# A helical minibinder against a MarR family regulator

This site posed the problem of covering nonpolar surface that was interspersed with polar and positively charged side chains. On the target, a MarR family transcriptional regulator from Streptomyces pseudovenezuelae, a helix presented threonines, a tyrosine and small hydrophobic residues beside lysine and arginine, with strands and a basic loop nearby. A binder had to shield the nonpolar parts without stranding those charges away from water or a partner.

Target sequence: MADPSECPAASGGLLPPELHAWMLMRAVTGAVEQELRSVVKERLDVSHDEFLVLSLLAAHPGQALRMTQIAELLGRPKTRLTYQIACLQHVGLVNRRSVCGDKRGIEVALTEKARRLLEEASEALAETVKEALGRSMGPAQCKAVSALMPDLAAEKAPE

Starting binder, 82 residues: HKEEEEEEEEKLFERAEEKAKEKFKKLLEKSGSKDVEKEEFIEFMEEFEEKVEEVTDSEELGDKAEQVIMDFADKFLEAKSQ

This is the structural model for those sequences.
């Protein structure tokens, strides 16, 4: 294990420590994504980008979000997101609806079909993530990451 | 006057929508519908969105444009599934 005093936090590294930390986080998330793609395809028959939409909706209270909120949270161009939402609706995983009396645009919500599929896949998804993270990060490191993003950590998955 | 400006913007929006519908029809006919690439369709929708932004800042017309874009996407996916 790398000693914290041996980390490239020392001044004079080629790149700033913040950029190095970002690259390590990206490598960890990429490894997890790679492991998830096959389970997501097998259980949900959607692309990774479509799965991120479903995951975001599932994590939000009410399991619905405005199109603009989804685009902002995922950093995705609105027109590209619109196409992905149409694809998800075409296969029955989300519904688009106007909010009654609200001119702020379209709300996207999980369907009952999507909820059932996500619940059925939940154990396999959780196991995949835990195993992929375990290869990249130990328990102490997972705890430290959770401490950096307390809003996300507060949304614990029920067991 | 505000009323005249809003009427002009609505006419410009309707014209942009009509042109987009004609272009969409040609897009599907040109490629036999099933051969239209996802990226070509997305570029078409982005062009429409840009034209709407040129003619109006209205939230109401912006919301209507989003509905038009969703309708294009639904029809595109329907055409490809047949």
């Amino acid at each position: 294990m790398a000693d914290p005093s041996e980390c490239p936090a020392a001044s004079g590294g080629l790149l700033p420590p913040e950029l190095h930390a970002w690259m390590l986080m990206r490598a960890v998330t990429g490894a997890v994504e790679q492991e998830l793609r096959s389970v997501v395809k097998e259980r949900l028959d959607v692309s990774h980008d479509e799965f991120l939409v479903l995951s975001l909706l599932a994590a939000h209270p009410g399991q619905a979000l405005r199109m603009t909120q989804i685009a902002e949270l995922l950093g995705r161009p609105k027109t590209r997101l619109t196409y992905q939402i149409a694809c998800l609706q075409h296969v029955g995983l989300v519904n688009r609806r106007s909010v009654c009396g609200d001119k702020r645009g379209i709300e996207v919500a999980l369907t009952e079909k999507a909820r059932r599929l996500l619940e059925e896949a939940s154990e396999a998804l959780a196991e995949t993530v835990k195993e992929a993270l375990g290869r990249s990060m130990g328990p102490a490191q997972c705890k430290a990451v959770s401490a950096l993003m307390p809003d996300l950590a507060a949304e614990k998955a029920p067991e | 006057h505000k009323e005249e400006e809003e009427e002009e913007e609505e006419k410009l929006f309707e014209r942009a929508e009509e042109k987009a519908k004609e272009k969409f029809k040609k897009l599907l006919e040109k490629s036999g519908s099933k051969d239209v690439e996802k990226e070509e369709f997305i570029e078409f929708m982005e062009e429409f969105e840009e034209k709407v932004e040129e003619v109006t800042d209205s939230e109401e017309l912006g919301d209507k444009a989003e509905q038009v874009i969703m309708d294009f996407a639904d029809k595109f996916l329907e055409a490809k599934s047949q």

All structures were computed and each effect was judged by comparing predicted interfaces, so nothing here was measured.

The starting binder engaged the target through its second and third helices. Its Lys38, Phe41, Ile42, Met45, Phe76 and Leu77 gathered around target Tyr83, while its Glu46 and Glu49 met target Thr79. Binder Glu39, Glu66 and Asp74 formed salt bridges with target Arg80, Lys78 and Arg96, respectively.

## The face along the target helix

The first variant, F41Y/M70T, was predicted to be severely damaging. Binder Phe41 had rested against target Tyr83, and binder Met70 against target Thr82 and Arg96. The variant could not be placed reliably on the target, so its contacts were unknown. Tyrosine adds a hydroxyl that is costly to bury, and threonine is shorter and more polar than methionine, so either replacement could have been responsible.

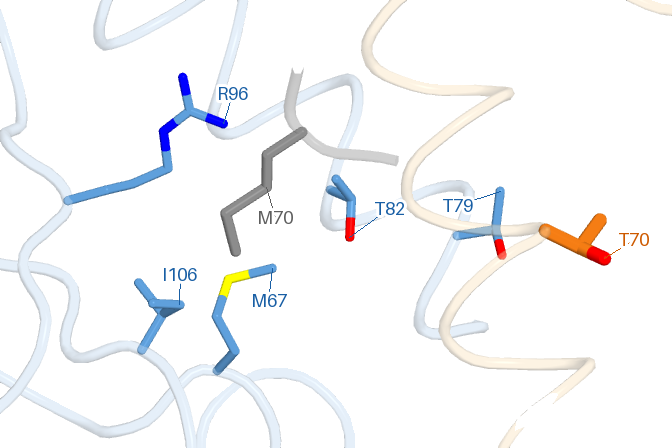
M70T, with the variant laid onto the earlier design's pose, shows the old side chain in gray, the new one in orange and target residues including Thr82 and Arg96 in blue. The close-ups each come from a single predicted structure, whose polar contacts are dashed; the text follows the consensus of the predictions, so the two can differ.

A73L, also made from the starting design, was predicted to be damaging. Binder Ala73 had only grazed target Ala86, and with leucine there was no dependable model of the complex. A light contact need not mean spare room, and the longer side chain may have crowded the target helix.

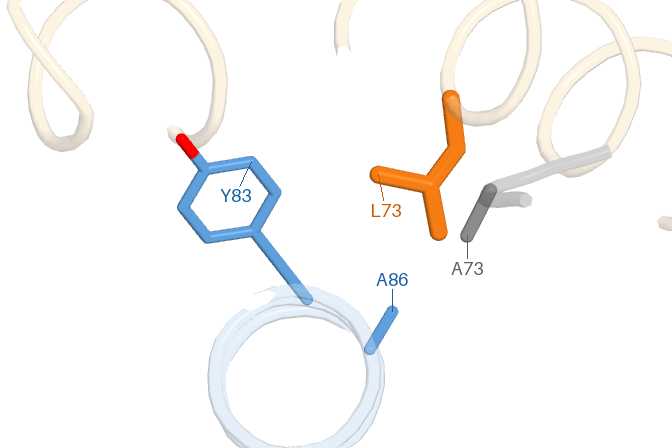
A73L is shown beside target Tyr83 and Ala86.

The prediction for Q67K/D74K was that it would be tolerated, with little net change. Binder position 67 traded a faint contact with target Ile106 for one with Arg96. At binder position 74, reversing the charge removed the salt bridge to target Arg96 and left the lysine just brushing Gln89. Binder Met70 meanwhile gained contact with target Ile85 and Ala86. The salt bridge thus appeared dispensable, although the extra packing may have offset its loss. The variant was not kept.

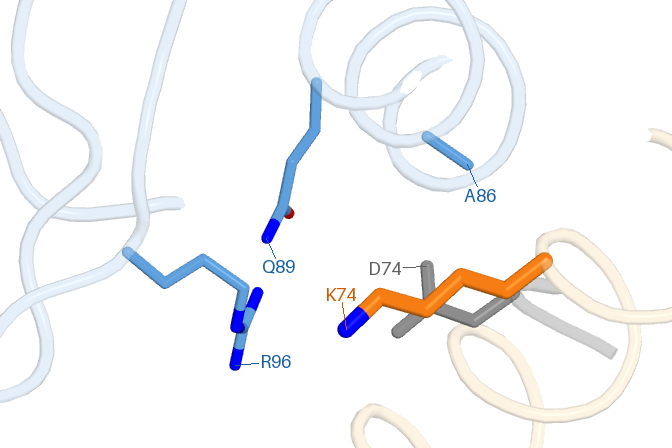
D74K is shown with target Ala86, Gln89 and Arg96.

D74N/L77A came out as damaging in the prediction. Binder Asp74 had paired with target Arg96, and binder Leu77 had spanned target Tyr83, Ala86, Cys87 and His90. The variant's placement was too uncertain to give new contacts. Because the previous variant had withstood losing the salt bridge, the likelier cause was alanine's inability to cover the surface that leucine had, though neither replacement was tested alone.

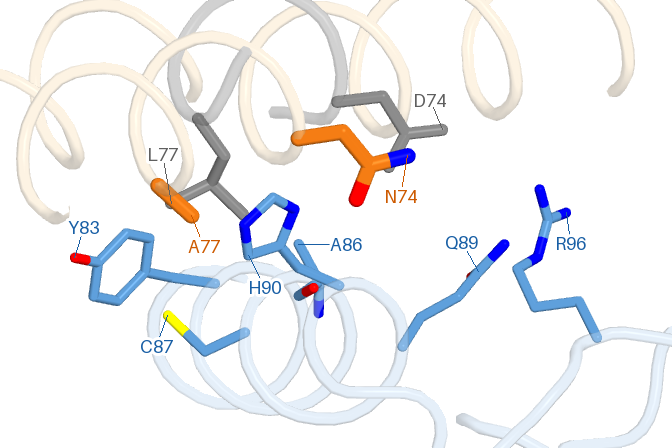
L77A and D74N are shown with target Tyr83, Ala86, Cys87, His90 and Arg96.

## The patch between helix and strands

E49Q/M70F was predicted to be advantageous and became the best design so far. Where binder Met70 had reached target Thr82 and Arg96, phenylalanine also reached Met67, Ile85 and Ile106. Binder Glu66 gained contact with target Met67 and Ile106 too. At binder position 49, the glutamate's hydrogen bond to target Thr79 gave way to a light touch from glutamine. The contacts pointed to the ring as the source of the gain, since a broad nonpolar face suits a patch of methionine and isoleucines, but removing the charge at 49 may also have contributed.

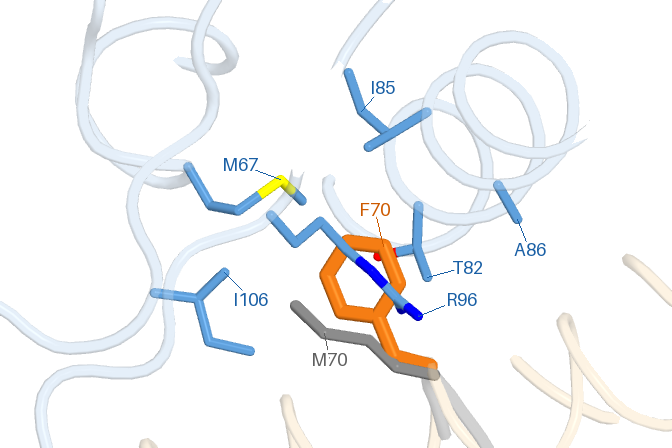
M70F is shown among target Met67, Thr82, Ile85, Arg96 and Ile106.

Built on that design, F70I/F76H had a damaging predicted effect. Binder Ile70 kept only target Arg96 from the ring's neighbors, and binder Glu66 lost its hold on target Met67 and Ile106. Binder His76 stayed against target Tyr83, as phenylalanine had, and added a hydrogen bond to it, while binder Glu59 gained a salt bridge to target Arg104. These polar gains evidently did not compensate. Isoleucine probably lacked the reach to cover the patch, though the more polar ring at 76 could have shared the blame.

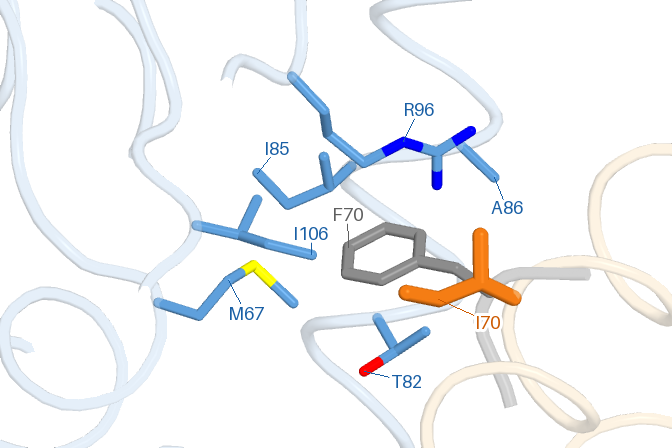
F70I is shown with target Met67, Thr82, Ile85, Arg96 and Ile106.

## Around target Thr79 and Arg80

E46D/Q67E was predicted to be tolerated, leaving the best design so far in place. The shorter acid at binder position 46 stayed against target Thr79 and added a hydrogen bond to it. Binder Gln67 had lain against target Ile106, whereas glutamate found no lasting partner, and binder Glu66 again lost target Met67 and Ile106. A small polar gain and a loss of peripheral packing may have cancelled.

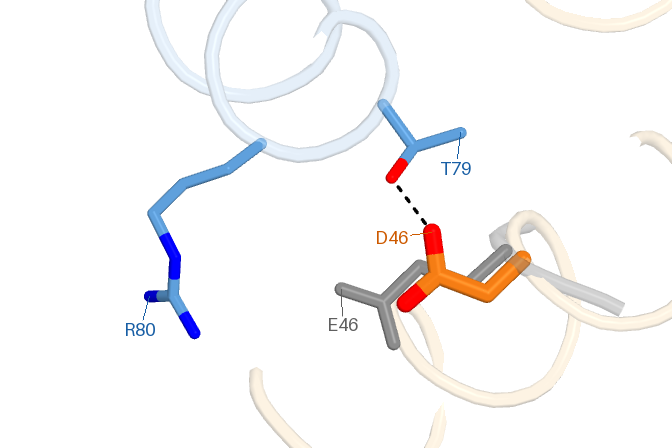
E46D is shown next to target Thr79 and Arg80.

With I42L/G62Q, the predicted effect was advantageous, and both replacements were carried forward. In the best design so far, binder Ile42 had leaned on target Arg80, whereas leucine lay against Tyr83. Binder position 62 made no consistent contact with the target as either glycine or glutamine. Leucine may have fitted the tyrosine ring better. Both new residues also favor helices more than those they replaced, so a steadier binder was an equally plausible explanation.

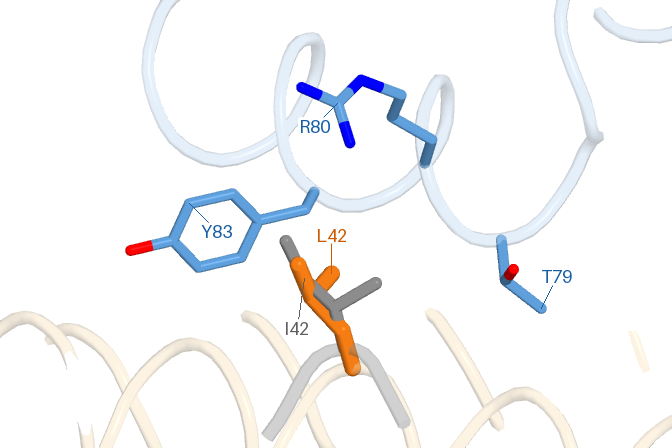
I42L is shown with target Thr79, Arg80 and Tyr83.

## The nonpolar center and the loop beside it

M45Q/F70E was predicted to be heavily damaging, and no trustworthy binding arrangement emerged. Binder Met45 had contacted target Thr79, and binder Phe70 had covered the patch from target Met67 and Ile106 across to Thr82, Ile85 and Arg96. Glutamate could in principle have paired with that arginine, but it would also have put a charge against largely nonpolar surface. With glutamine making position 45 more polar as well, the damage could not be assigned to one site.

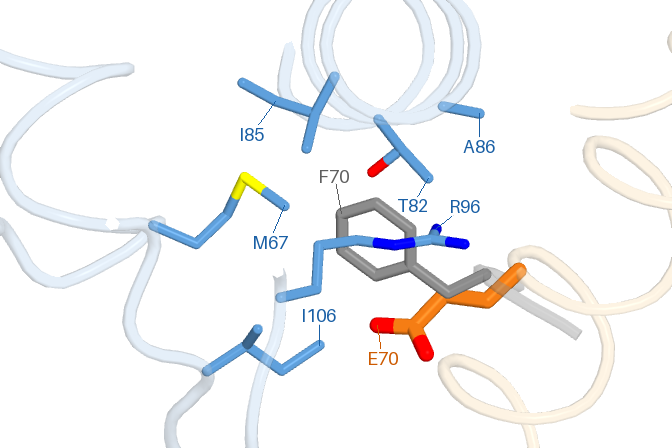
F70E is shown among target Met67, Thr82, Ile85, Arg96 and Ile106.

D63Y/Q67S proved tolerated in the prediction and was not retained. Binder Asp63 had touched target Gly105, and tyrosine extended along the target loop to Lys103 and Arg104 as well. Serine at binder position 67 kept only a trace of glutamine's contact with target Ile106. Covering more of the loop brought no net benefit, perhaps because its charged side chains prefer water, or because the loss at 67 balanced the gain.

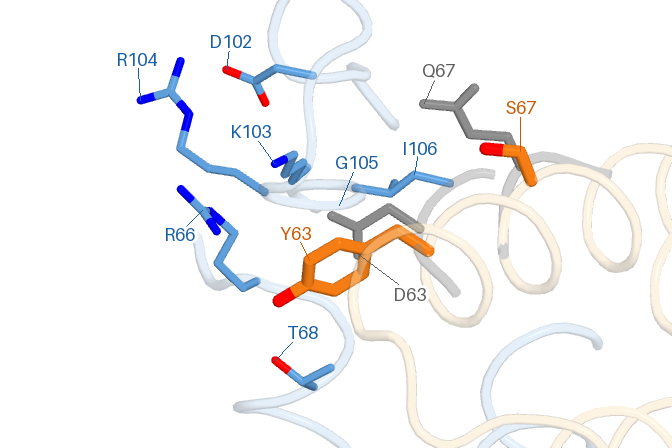
D63Y and Q67S are shown near target Lys103, Arg104, Gly105 and Ile106.

For F41Y/L77A, the predicted damage was large. Binder Phe41 had sat against target Tyr83, and binder Leu77 against target Tyr83, Ala86 and Cys87. The variant had no reliable position on the target. Each replacement had already appeared in a damaging pair, which suggested that the nonpolar surroundings of target Tyr83 were sensitive, without showing how much either one cost.

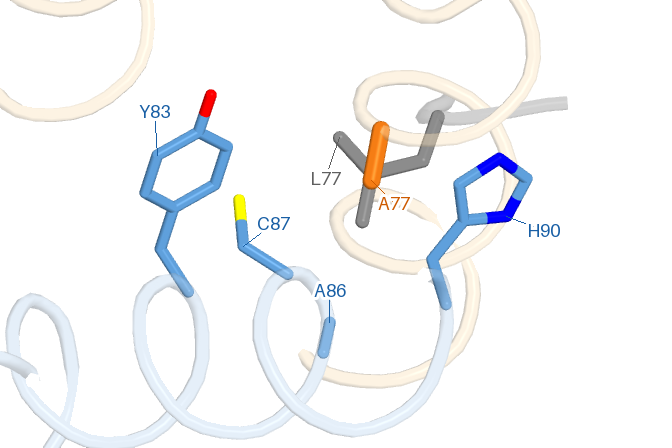
L77A is shown with target Tyr83, Ala86, Cys87 and His90.

## The binder's third helix and the loop before it

On its own, I69L was predicted to be advantageous, and it joined the best design so far. Binder Ile69 had pressed against target Thr82, whereas leucine only skimmed Thr79 and Thr82. Elsewhere, binder Glu39 regained the salt bridge to target Arg80 seen at the start. The local contacts did not explain the gain. Moving the side chain's branch away from the backbone may have let the binder helices settle more favorably.

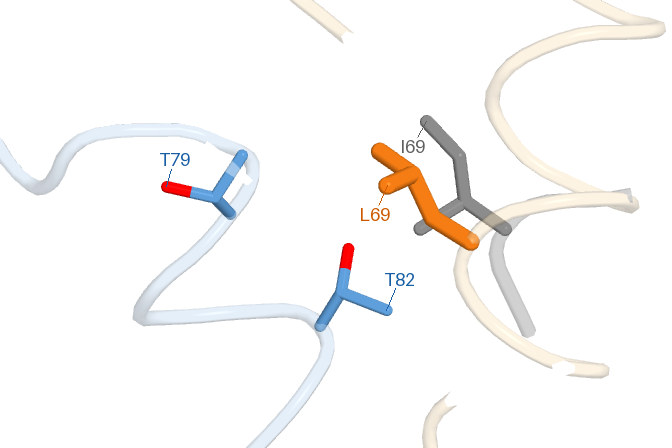
I69L is shown beside target Thr79 and Thr82.

S58A was predicted to be strongly damaging. Neither serine nor alanine at this binder loop position kept any contact with the target. Yet binder Glu39 and Leu42 both lost target Arg80, while binder Asp63 gained a salt bridge to target Arg66, suggesting that the binder had shifted. A serine just before a helix often caps it by hydrogen bonding to exposed backbone amides. Alanine cannot do this, so a lost cap was a plausible but unconfirmed cause.

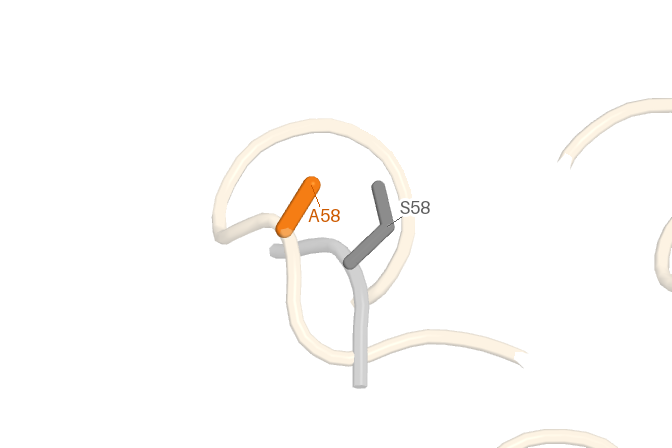
S58A is shown with no target residue close enough to be drawn.

M45L/E59P was tolerated, according to the prediction, and was not adopted. Binder Met45 had by then spanned target Thr79, Thr82 and Tyr83. Leucine kept only Thr79, but binder Leu69 closed in on both threonines, possibly making up the difference. Binder position 59 stayed clear of the target before and after. It lay at the start of the third helix, where proline is usually easy to accommodate.

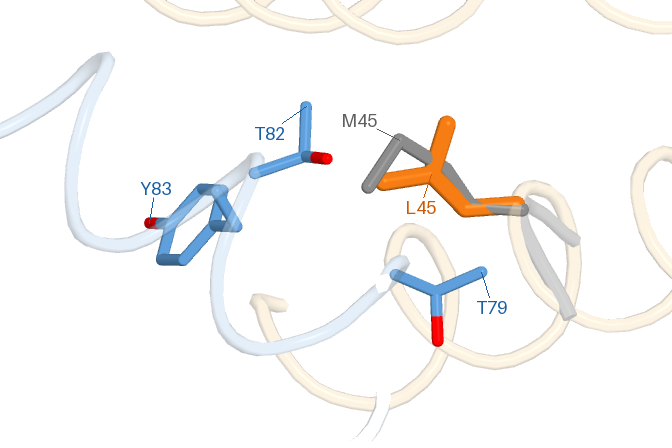
M45L is shown with target Thr79, Thr82 and Tyr83.

## The rim of the target helix

E46D/A73V was likewise predicted to be tolerated, so the best design so far stood. Where binder Glu46 had simply rested on target Thr79, aspartate hydrogen bonded to it and paired with Arg80, while binder Glu39 lost its own bridge to that arginine. In effect, one acid took over from another. Binder Val73 firmed up alanine's slight contacts with target Tyr83 and Ala86, and binder Asp63 gained contact with target Gly105. Position 73 therefore seemed to have room for valine, though leucine had been damaging in the starting design.

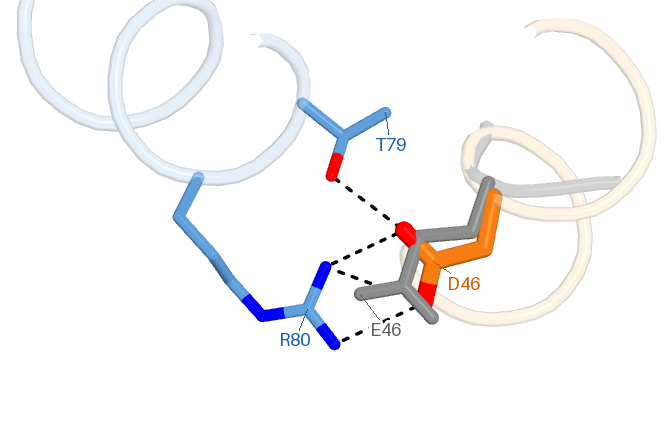
E46D is shown beside target Thr79 and Arg80.

## What the target wants from a binder

The best design overall carried I42L/E49Q/G62Q/I69L/M70F. Its interface was modelled with confidence and was predicted to be far better than that of the starting design.

Final sequence: HKEEEEEEEEKLFERAEEKAKEKFKKLLEKSGSKDVEKEEFLEFMEEFQEKVEEVTDSEELQDKAEQVLFDFADKFLEAKSQ

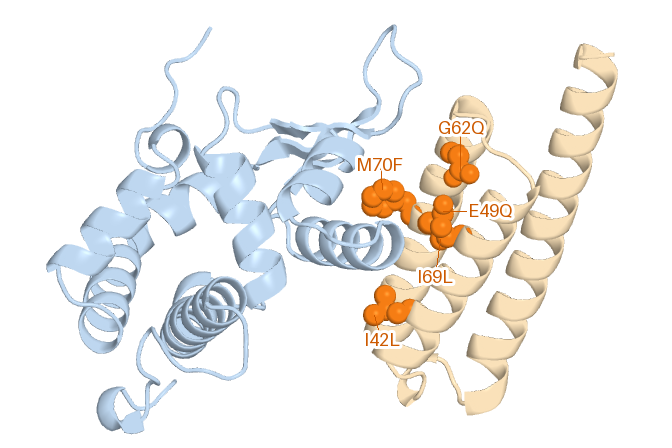
The whole final complex is shown with the target in pale blue, the binder in pale orange and the side chains that differ from the start as orange spheres.

The predictions favored nonpolar coverage of two areas. One was the patch formed by target Met67, Thr82, Ile85, Arg96 and Ile106, best served by a broad aromatic ring at binder position 70. The other centered on target Tyr83, enclosed by binder Phe41, Leu42, Met45, Phe76 and Leu77. Leucine was also accepted at binder position 45, and alanine or valine suited 73. Away from close contact, the predictions favored leucine over isoleucine at binder position 69 and serine over alanine at 58, and Gln62 arrived in an advantageous pair.

The polar rim was more permissive. An acid at binder position 39 or 46 could pair with target Arg80, and binder positions 63, 67 and 74 accepted quite different side chains. Extra hydrogen bonds or salt bridges did not reliably improve a design.

The clearest replacements to avoid were A73L and S58A, each predicted to be damaging alone. The paired variants also argued, less directly, against threonine, isoleucine or glutamate at binder position 70, alanine at 77, and added polarity at 41, 45 or 76.